The site on this target, a GyrI-like domain-containing protein from Tumebacillus, posed a mixed chemical problem. A helix carrying aromatic and aliphatic side chains lay beside loops rich in polar groups, so a nanobody had to cover greasy surface without leaving buried polar atoms unpaired. All structures and binding effects described here were computed, and none was measured in an experiment.

Target sequence: MELPAALRVNAAPQVEGQLLTLPAYQAVGYEFTAPYTARGEAEVLVPRLWFQLLTNIEGMEHVITPVIKRGLALHRESEFTYYVTVGVEQAAEVPEGMIRVEVPEHQYVCFTHVGSVERVSVDETFQRIFEWLKQHRYRRATSIPWIELFDERFNPTVPDNSFDIYIPVVKRDEGE

Starting nanobody: EVQLVESGGGLVQAGGSLRLSCVASGIDVERTFLAWYRQPPGNERDWVATIWGDMIMYADSVKGRFTVSRDNAKNTLYLQMNSLEPEDTATYYCWDNNNQIWGQGTLVTVSS

Backbone model:
């Protein structure tokens, strides 16, 4: 199984529309669910959750190394659930207050976001992804989380970051 | 190369105060996920406090008595320890989460 370059610690290349299959994986972390109408207020929590998670996993057994940091999003009609997670082996015990997330093997398209982590800037990257999906006749898969993958330089306290976005996809028929 | 050098430890009477310093090189303390840990004699290392950007978190046992701060111009992390108790006796370590690097530690002994 070839891992995307963004899962490597040191030299993740920037990508634009790369298709790949990720294997099933497990992660532990924290979650919240919010309606889209409160999205801005809910997103204030994200840096705090990363801070809390990274503080609380120090010394934990069965965390995959190098640490794989995934922000996962499940989107529904009027609300979304967001997860801040780190990758773990099957044997990992779930610390008190955390949850385990299991994600099945699936095909994704990967794009690298470069720039401000502000909502407007990240949304512009998602718009490029959605246009790419339309042009290449893919649709977003349902019930599989969207992934934001962060390398070791990840710092939610500063305005500029780079991270990879994986959108789960299914090929569309030509007439769709 | 990343290095962390702690200083400021020593012998202090219960109820007293000390300020520990952690001078960093090879990183920018303003932007780095940093922590203080301590190791009491004969015991495992215990988390004391963590700082990342404007976020700071303290262990319950030190909350209200210890304060973390930075001097970005000196690239130095501080731990101000007030109202010290004999239970605070330990070697105190600075930790860089990003690079997974410990300092060498500085010993604090609190006597009654």
């Amino acid at each position: 199984m070839e891992l995307p370059a963004a899962l490597r610690v040191n030299a993740a290349p920037q990508v634009e529309g790369q298709l790949l299959t990720l294997p099933a994986y497990q992660a532990v972390g924290y979650e919240f669910t919010a309606p889209y109408t409160a999205r801005g207020e809910a997103e204030v929590l994200v840096p705090r959750l990363w801070f809390q998670l990274l503080t609380n996993i120090e010394g934990m057994e069965h965390v995959i190394t190098p640490v794989i940091k995934r922000g996962l999003a499940l989107h529904r009609e009027s609300e979304f659930t967001y997860y801040v997670t780190v990758g773990v082996e099957q044997a990992a015990e779930v610390p008190e207050g955390m949850i385990r997330v299991e994600v099945p093997e699936h095909q994704y398209v990967c794009f690298t976001h470069v720039g401000s982590v502000e909502r407007v800037s990240v949304d512009e990257t998602f718009q490029r992804i959605f246009e790419w999906l339309k042009q290449h006749r893919y649709r977003r898969a349902t019930s599989i989380p969207w992934i934001e993958l962060f390398d070791e330089r990840f710092n939610p306290t500063v305005p500029d970051n780079s991270f990879d976005i994986y959108i789960p996809v299914v090929k569309r028929d030509e007439g769709e | 190369e990343v290095q962390l050098v702690e200083s400021g430890g020593g012998l202090v009477q219960a109820g007293g105060s000390l300020r520990l310093s952690c001078v960093a090189s090879g990183i920018d303390v303003e932007r780095t996920f940093l922590a203080w840990y301590r190791q009491p004699p004969g015991n495992e290392r215990d988390w004391v406090a963590t700082i990342w950007g404007d976020m700071i978190m303290y262990a319950d046992s030190v909350k209200g008595r210890f304060t973390v701060s930075r001097d970005n111009a000196k690239n130095t992390l501080y731990l101000q320890m007030n109202s010290l108790e004999p239970e605070d006796t330990a070697t105190y370590y600075c930790w860089d989460n990003n690079n997974q690097i410990w300092g060498q530690g500085t010993l604090v002994t609190v006597s009654s």

Residues were numbered sequentially along each chain, not by an antibody scheme. Edits always refer to the binder.

The starting design, which served as the first lead, had no reliable pose and thus no assignable contacts. W52V shrank an aromatic residue in its CDR2 and was predicted to impair binding. The pose remained uncertain, leaving no structural explanation.

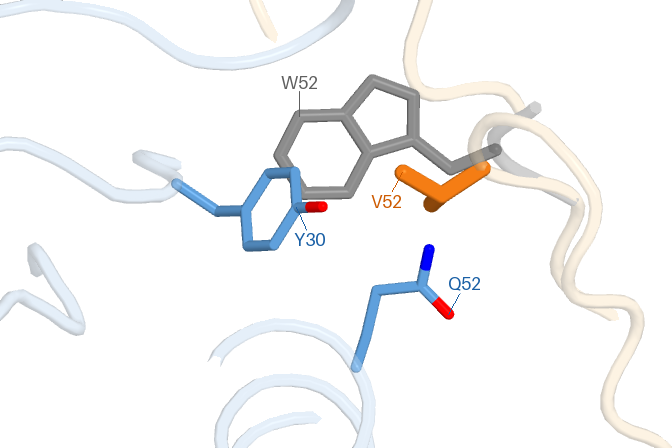
W52V near target Y30 and Q52, with the old binder overlaid on the new pose; close-ups show the old side chain in gray, the new one in orange and target residues in blue. In every panel, a dashed line is a polar contact in that particular model; the text goes by what most predictions agree on, which may be fewer bonds.

F33W enlarged a CDR1 aromatic of the same starting design. The predicted effect was negative, and again no dependable pose emerged.

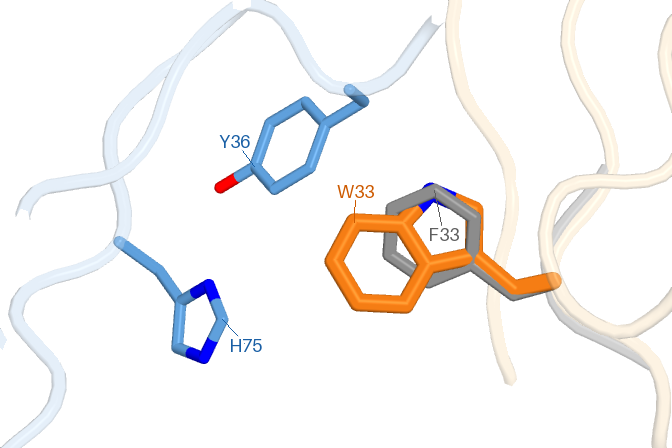
F33W near target Y36 and H75, with the old binder overlaid.

M55R put a positive charge in place of a CDR2 methionine. This design was predicted to bind more weakly, and its placement was too uncertain to say why.

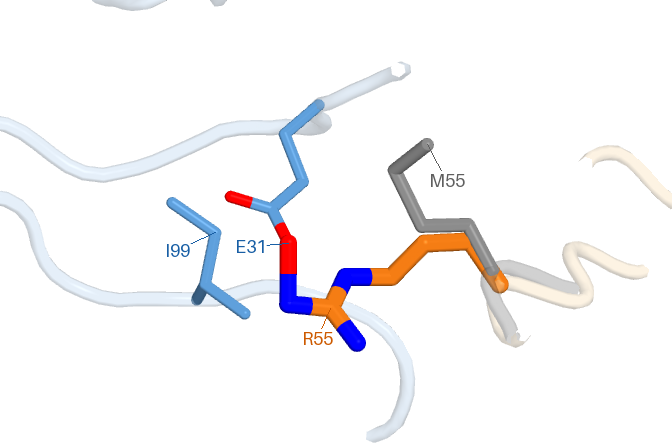
M55R near target E31 and I99, with the old binder overlaid.

N99F replaced a small CDR3 amide, also without known contacts, with an aromatic ring. A large predicted gain made this the current lead. The binder now had a defined pose, with F99 against target P66. Aromatic rings pair well with proline, and this contact may have anchored the loop.

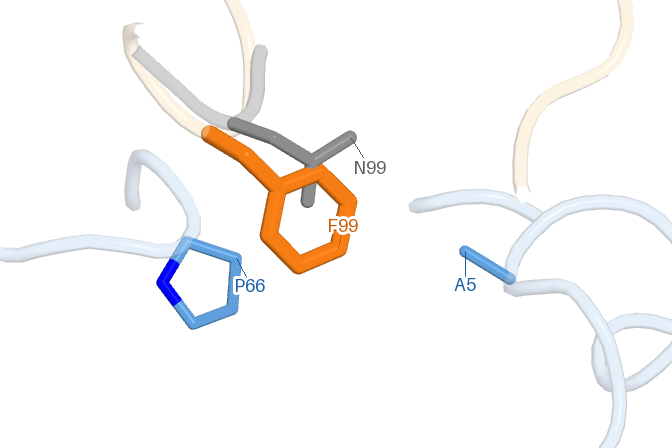
N99F near target A5 and P66, with the old binder overlaid.

G53E added an acidic side chain to a CDR2 glycine that had grazed target P156 and T157. It was predicted to impair binding severely. The pose became unreliable, perhaps because glutamate found no room so close to the target loop.

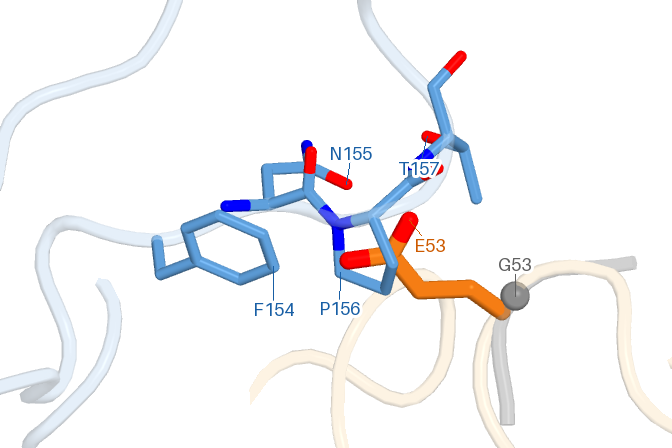
G53E overlaid on the earlier pose, beside target F154, N155, P156 and T157.

D28K+N97W changed a CDR1 residue with no lasting contact and a CDR3 asparagine that had rested on target L54 and hydrogen-bonded to its backbone. The predicted loss was large, and no clear pose survived. Tryptophan may have crowded the helix, but the charge reversal was not tested separately.

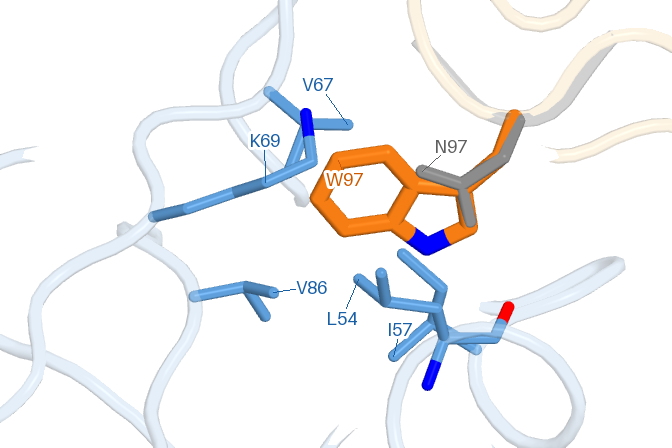
N97W overlaid on the earlier pose, among target L54, I57, V67, K69 and V86.

F99Q exchanged the ring on target P66 for a polar amide. The design was predicted to bind far more weakly. Like the starting design with asparagine here, it could not be placed reliably, supporting a role for the ring.

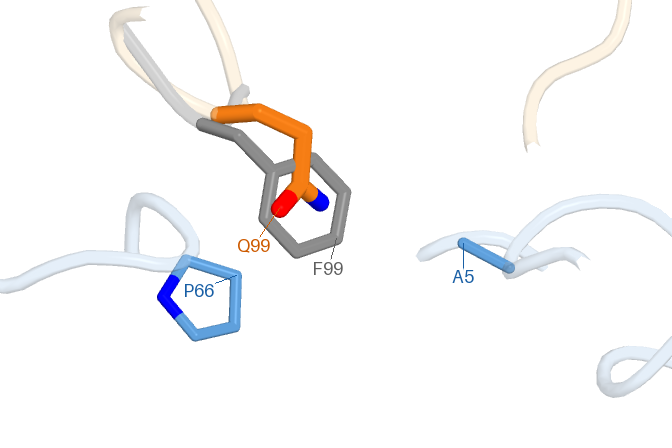
F99Q overlaid on the earlier pose, beside target A5 and P66.

E30G removed a CDR1 side chain that had touched and hydrogen-bonded to target T157. This was predicted to improve binding, and the design became the current lead. G30 only brushed target N155, but binder R31 gained a hydrogen bond to the backbone of target R153. Glycine may have let CDR1 settle into a better position, outweighing the lost bond.

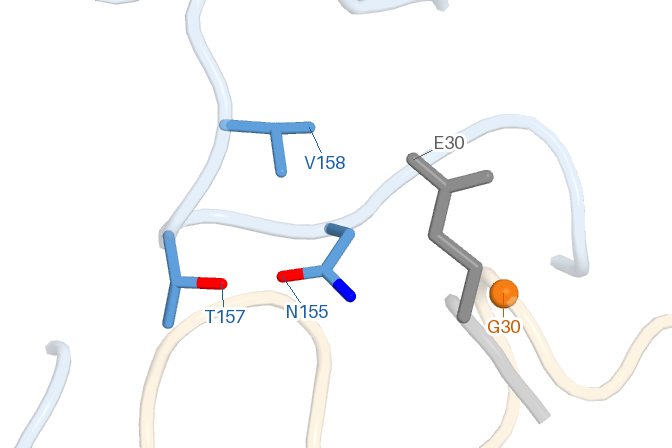
E30G beside target N155, T157 and V158.

F33Y added a hydroxyl to the CDR1 ring that lay against target F51, L54 and T55. The predicted effect was strongly negative. No trustworthy pose remained, suggesting that this largely nonpolar spot could not accommodate the extra polar group.

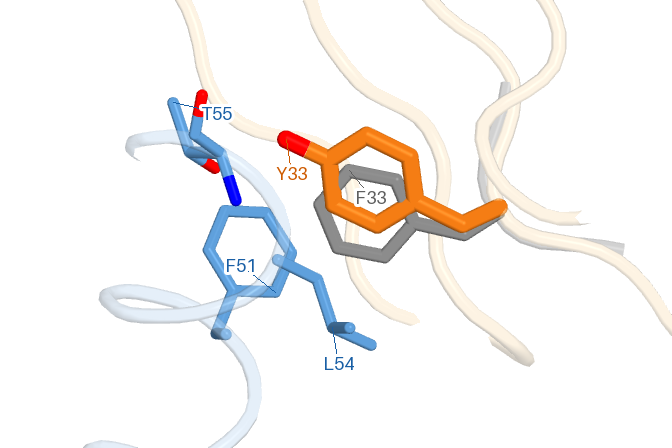
F33Y overlaid on the earlier pose, beside target F51, L54 and T55.

F33M offered the same three target residues a flexible, nonpolar chain, and a predicted loss followed. Methionine kept target F51 and L54 but no longer reached T55. Its flexibility may have made packing more costly, though the contacts did not settle the cause.

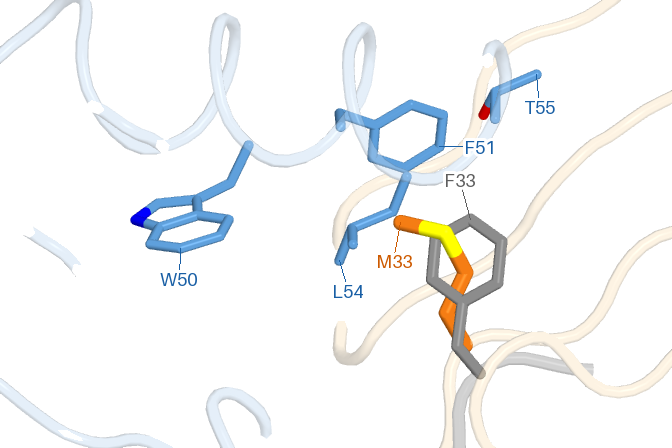
F33M beside target W50, F51, L54 and T55.

F33W, now made on the current lead, put a larger ring on that helical patch. It was predicted to be very damaging. W33 still met target F51 and L54, and binder Q100 gained target V67, but binder W52 lost its packing on target W50 and L54. The bulkier ring probably displaced its neighbour.

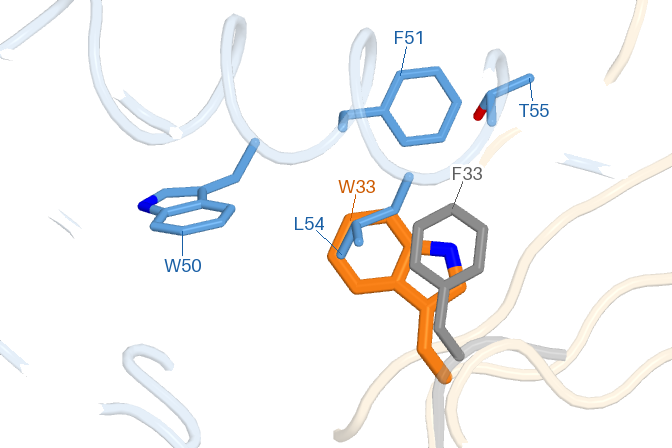
F33W beside target W50, F51, L54 and T55.

F33S swapped the same phenylalanine for a small, polar residue. Binding was predicted to be much weaker, with no settled pose. Serine presumably left the helix's nonpolar surface uncovered.

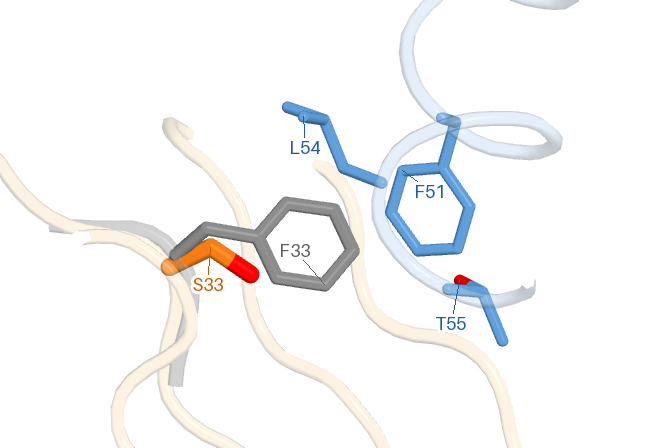
F33S overlaid on the earlier pose, beside target F51, L54 and T55.

D54L+N98V made two polar residues hydrophobic. In CDR2, the backbone of D54 had hydrogen-bonded to target T157. In CDR3, N98 had touched target P66 and bonded to target K69 and, through both backbone and side chain, to the backbone of target V67. The pair brought a large predicted loss and an uncertain pose. Valine's inability to form side-chain hydrogen bonds was a plausible cause, although the leucine may have contributed.

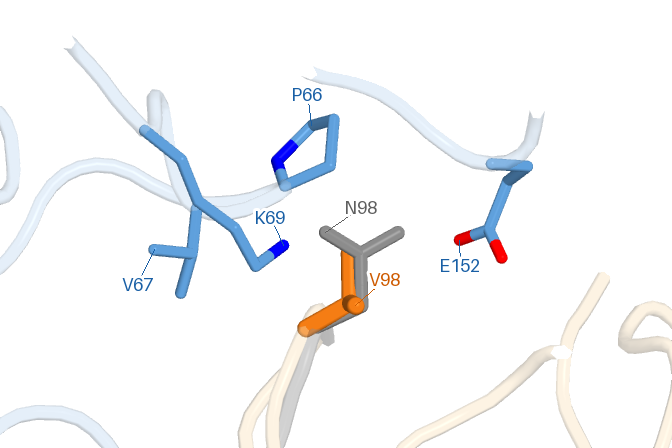
N98V overlaid on the earlier pose, among target P66, V67, K69 and E152.

T32N altered a CDR1 residue that had no consistent contact with the target. It was predicted to impair binding greatly, and the pose was no longer dependable. The contacts did not explain this; threonine may have supported the loop's shape.

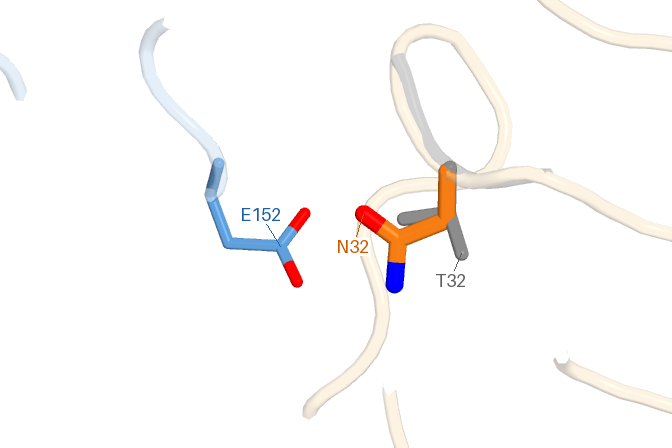
T32N overlaid on the earlier pose, near target E152.

D54G+F99N changed the CDR2 residue whose backbone bonded to target T157 and the CDR3 ring on target P66. The predicted effect was negative. G54 kept the backbone bond, while N99 only skimmed target T65 and P66. Binder M55 gained target P47, and binder W52 lost target L54. Removing the ring was a likely cause, given the other amides tried there, but the glycine's share was unknown.

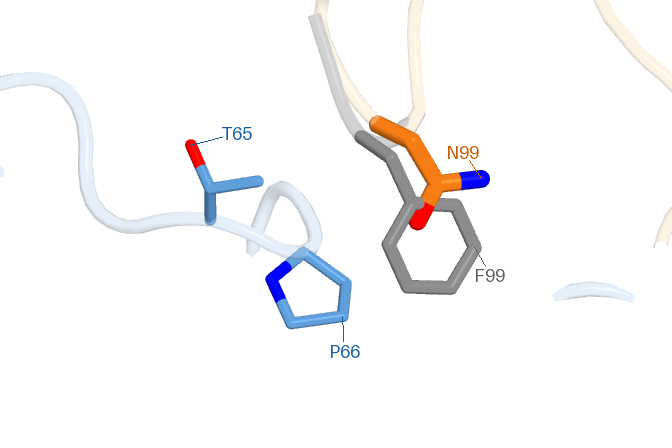
F99N beside target T65 and P66.

W95M replaced the tryptophan at the base of CDR3 that had lain against target E58. The design was predicted to bind more weakly. Methionine made only marginal contact with E58, and a new bond from binder R31 to the backbone of target D160 apparently did not compensate. The broad ring probably covered the glutamate's aliphatic stem better.

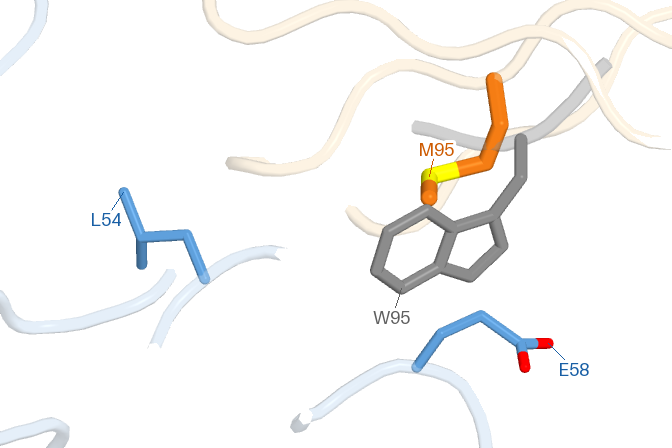
W95M beside target L54 and E58.

R31M removed a CDR1 arginine that had hydrogen-bonded to the backbone of target E152 and R153. It was predicted to be damaging. Methionine nestled against target R153, F154, N155 and V158, but packing was apparently a poor substitute for donating hydrogen bonds to exposed carbonyls.

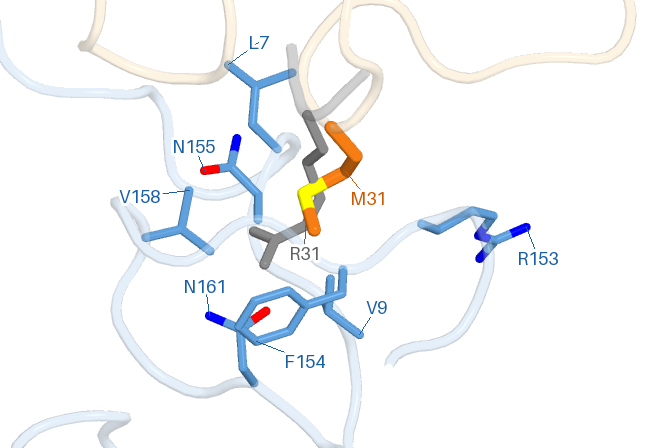
R31M among target R153, F154, N155 and V158.

F33L+N97V placed branched aliphatic residues at two positions facing the helix. F33 had touched target F51, L54 and T55, and N97 had contacted target L54 and bonded to its backbone. The pair was predicted to be advantageous and became the current lead. L33 retained target F51 and L54, V97 covered target L54 and I57, and binder W47 and T50 picked up target T55. Binder R31 gained a bond to the backbone of target D160, while binder N98 lost its side-chain bond to target V67 and binder Q100 its packing on target T65. Compact side chains may have seated the helix more snugly, but neither edit could be credited alone.

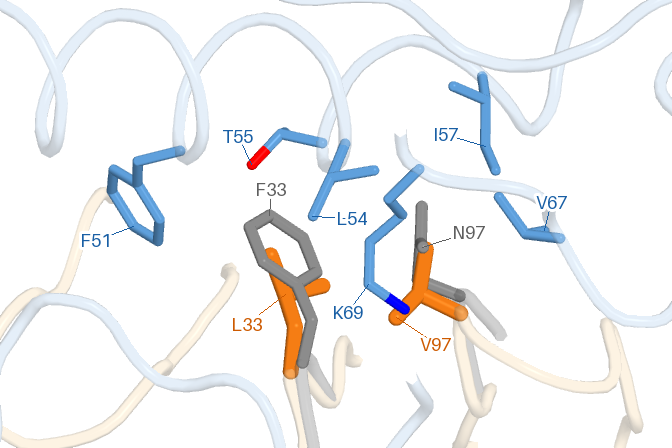
F33L+N97V beside target F51, L54, T55, I57, V67 and K69.

That design, carrying E30G+F33L+N97V+N99F, was the best overall. It had a confidently modelled interface and was predicted to bind far more tightly than the start.

Final nanobody: EVQLVESGGGLVQAGGSLRLSCVASGIDVGRTLLAWYRQPPGNERDWVATIWGDMIMYADSVKGRFTVSRDNAKNTLYLQMNSLEPEDTATYYCWDVNFQIWGQGTLVTVSS

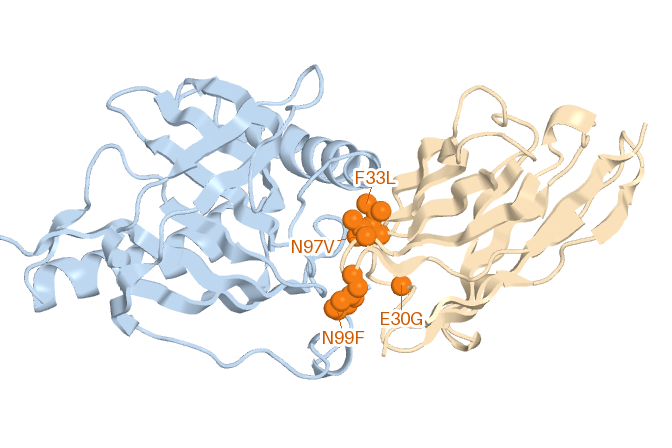
The final complex, with the target in pale blue, the binder in pale orange and side chains differing from the start as orange spheres.

The predictions favored nonpolar cover of the target helix around F51, L54, T55 and I57. Binder L33 and V97 supplied it together, alongside W47, T50, M55 and M57, while binder W52 bridged the helix and target F154 to P156. Binder W95, with framework Y37 and W102, covered target E58. At binder position 99, an aromatic ring on target P66 was preferred to an amide.

Along the polar edges, the predictions favored hydrogen bonding: binder R31 to the backbone of target R153 and D160, and binder N98 to target K69 and the backbone of target V67 and E152. They also favored glycine over glutamate at binder positions 30 and 53, and threonine over asparagine at 32. They argued against tryptophan, methionine or hydroxyl-bearing residues at binder position 33, and against trading R31 or W95 for methionine.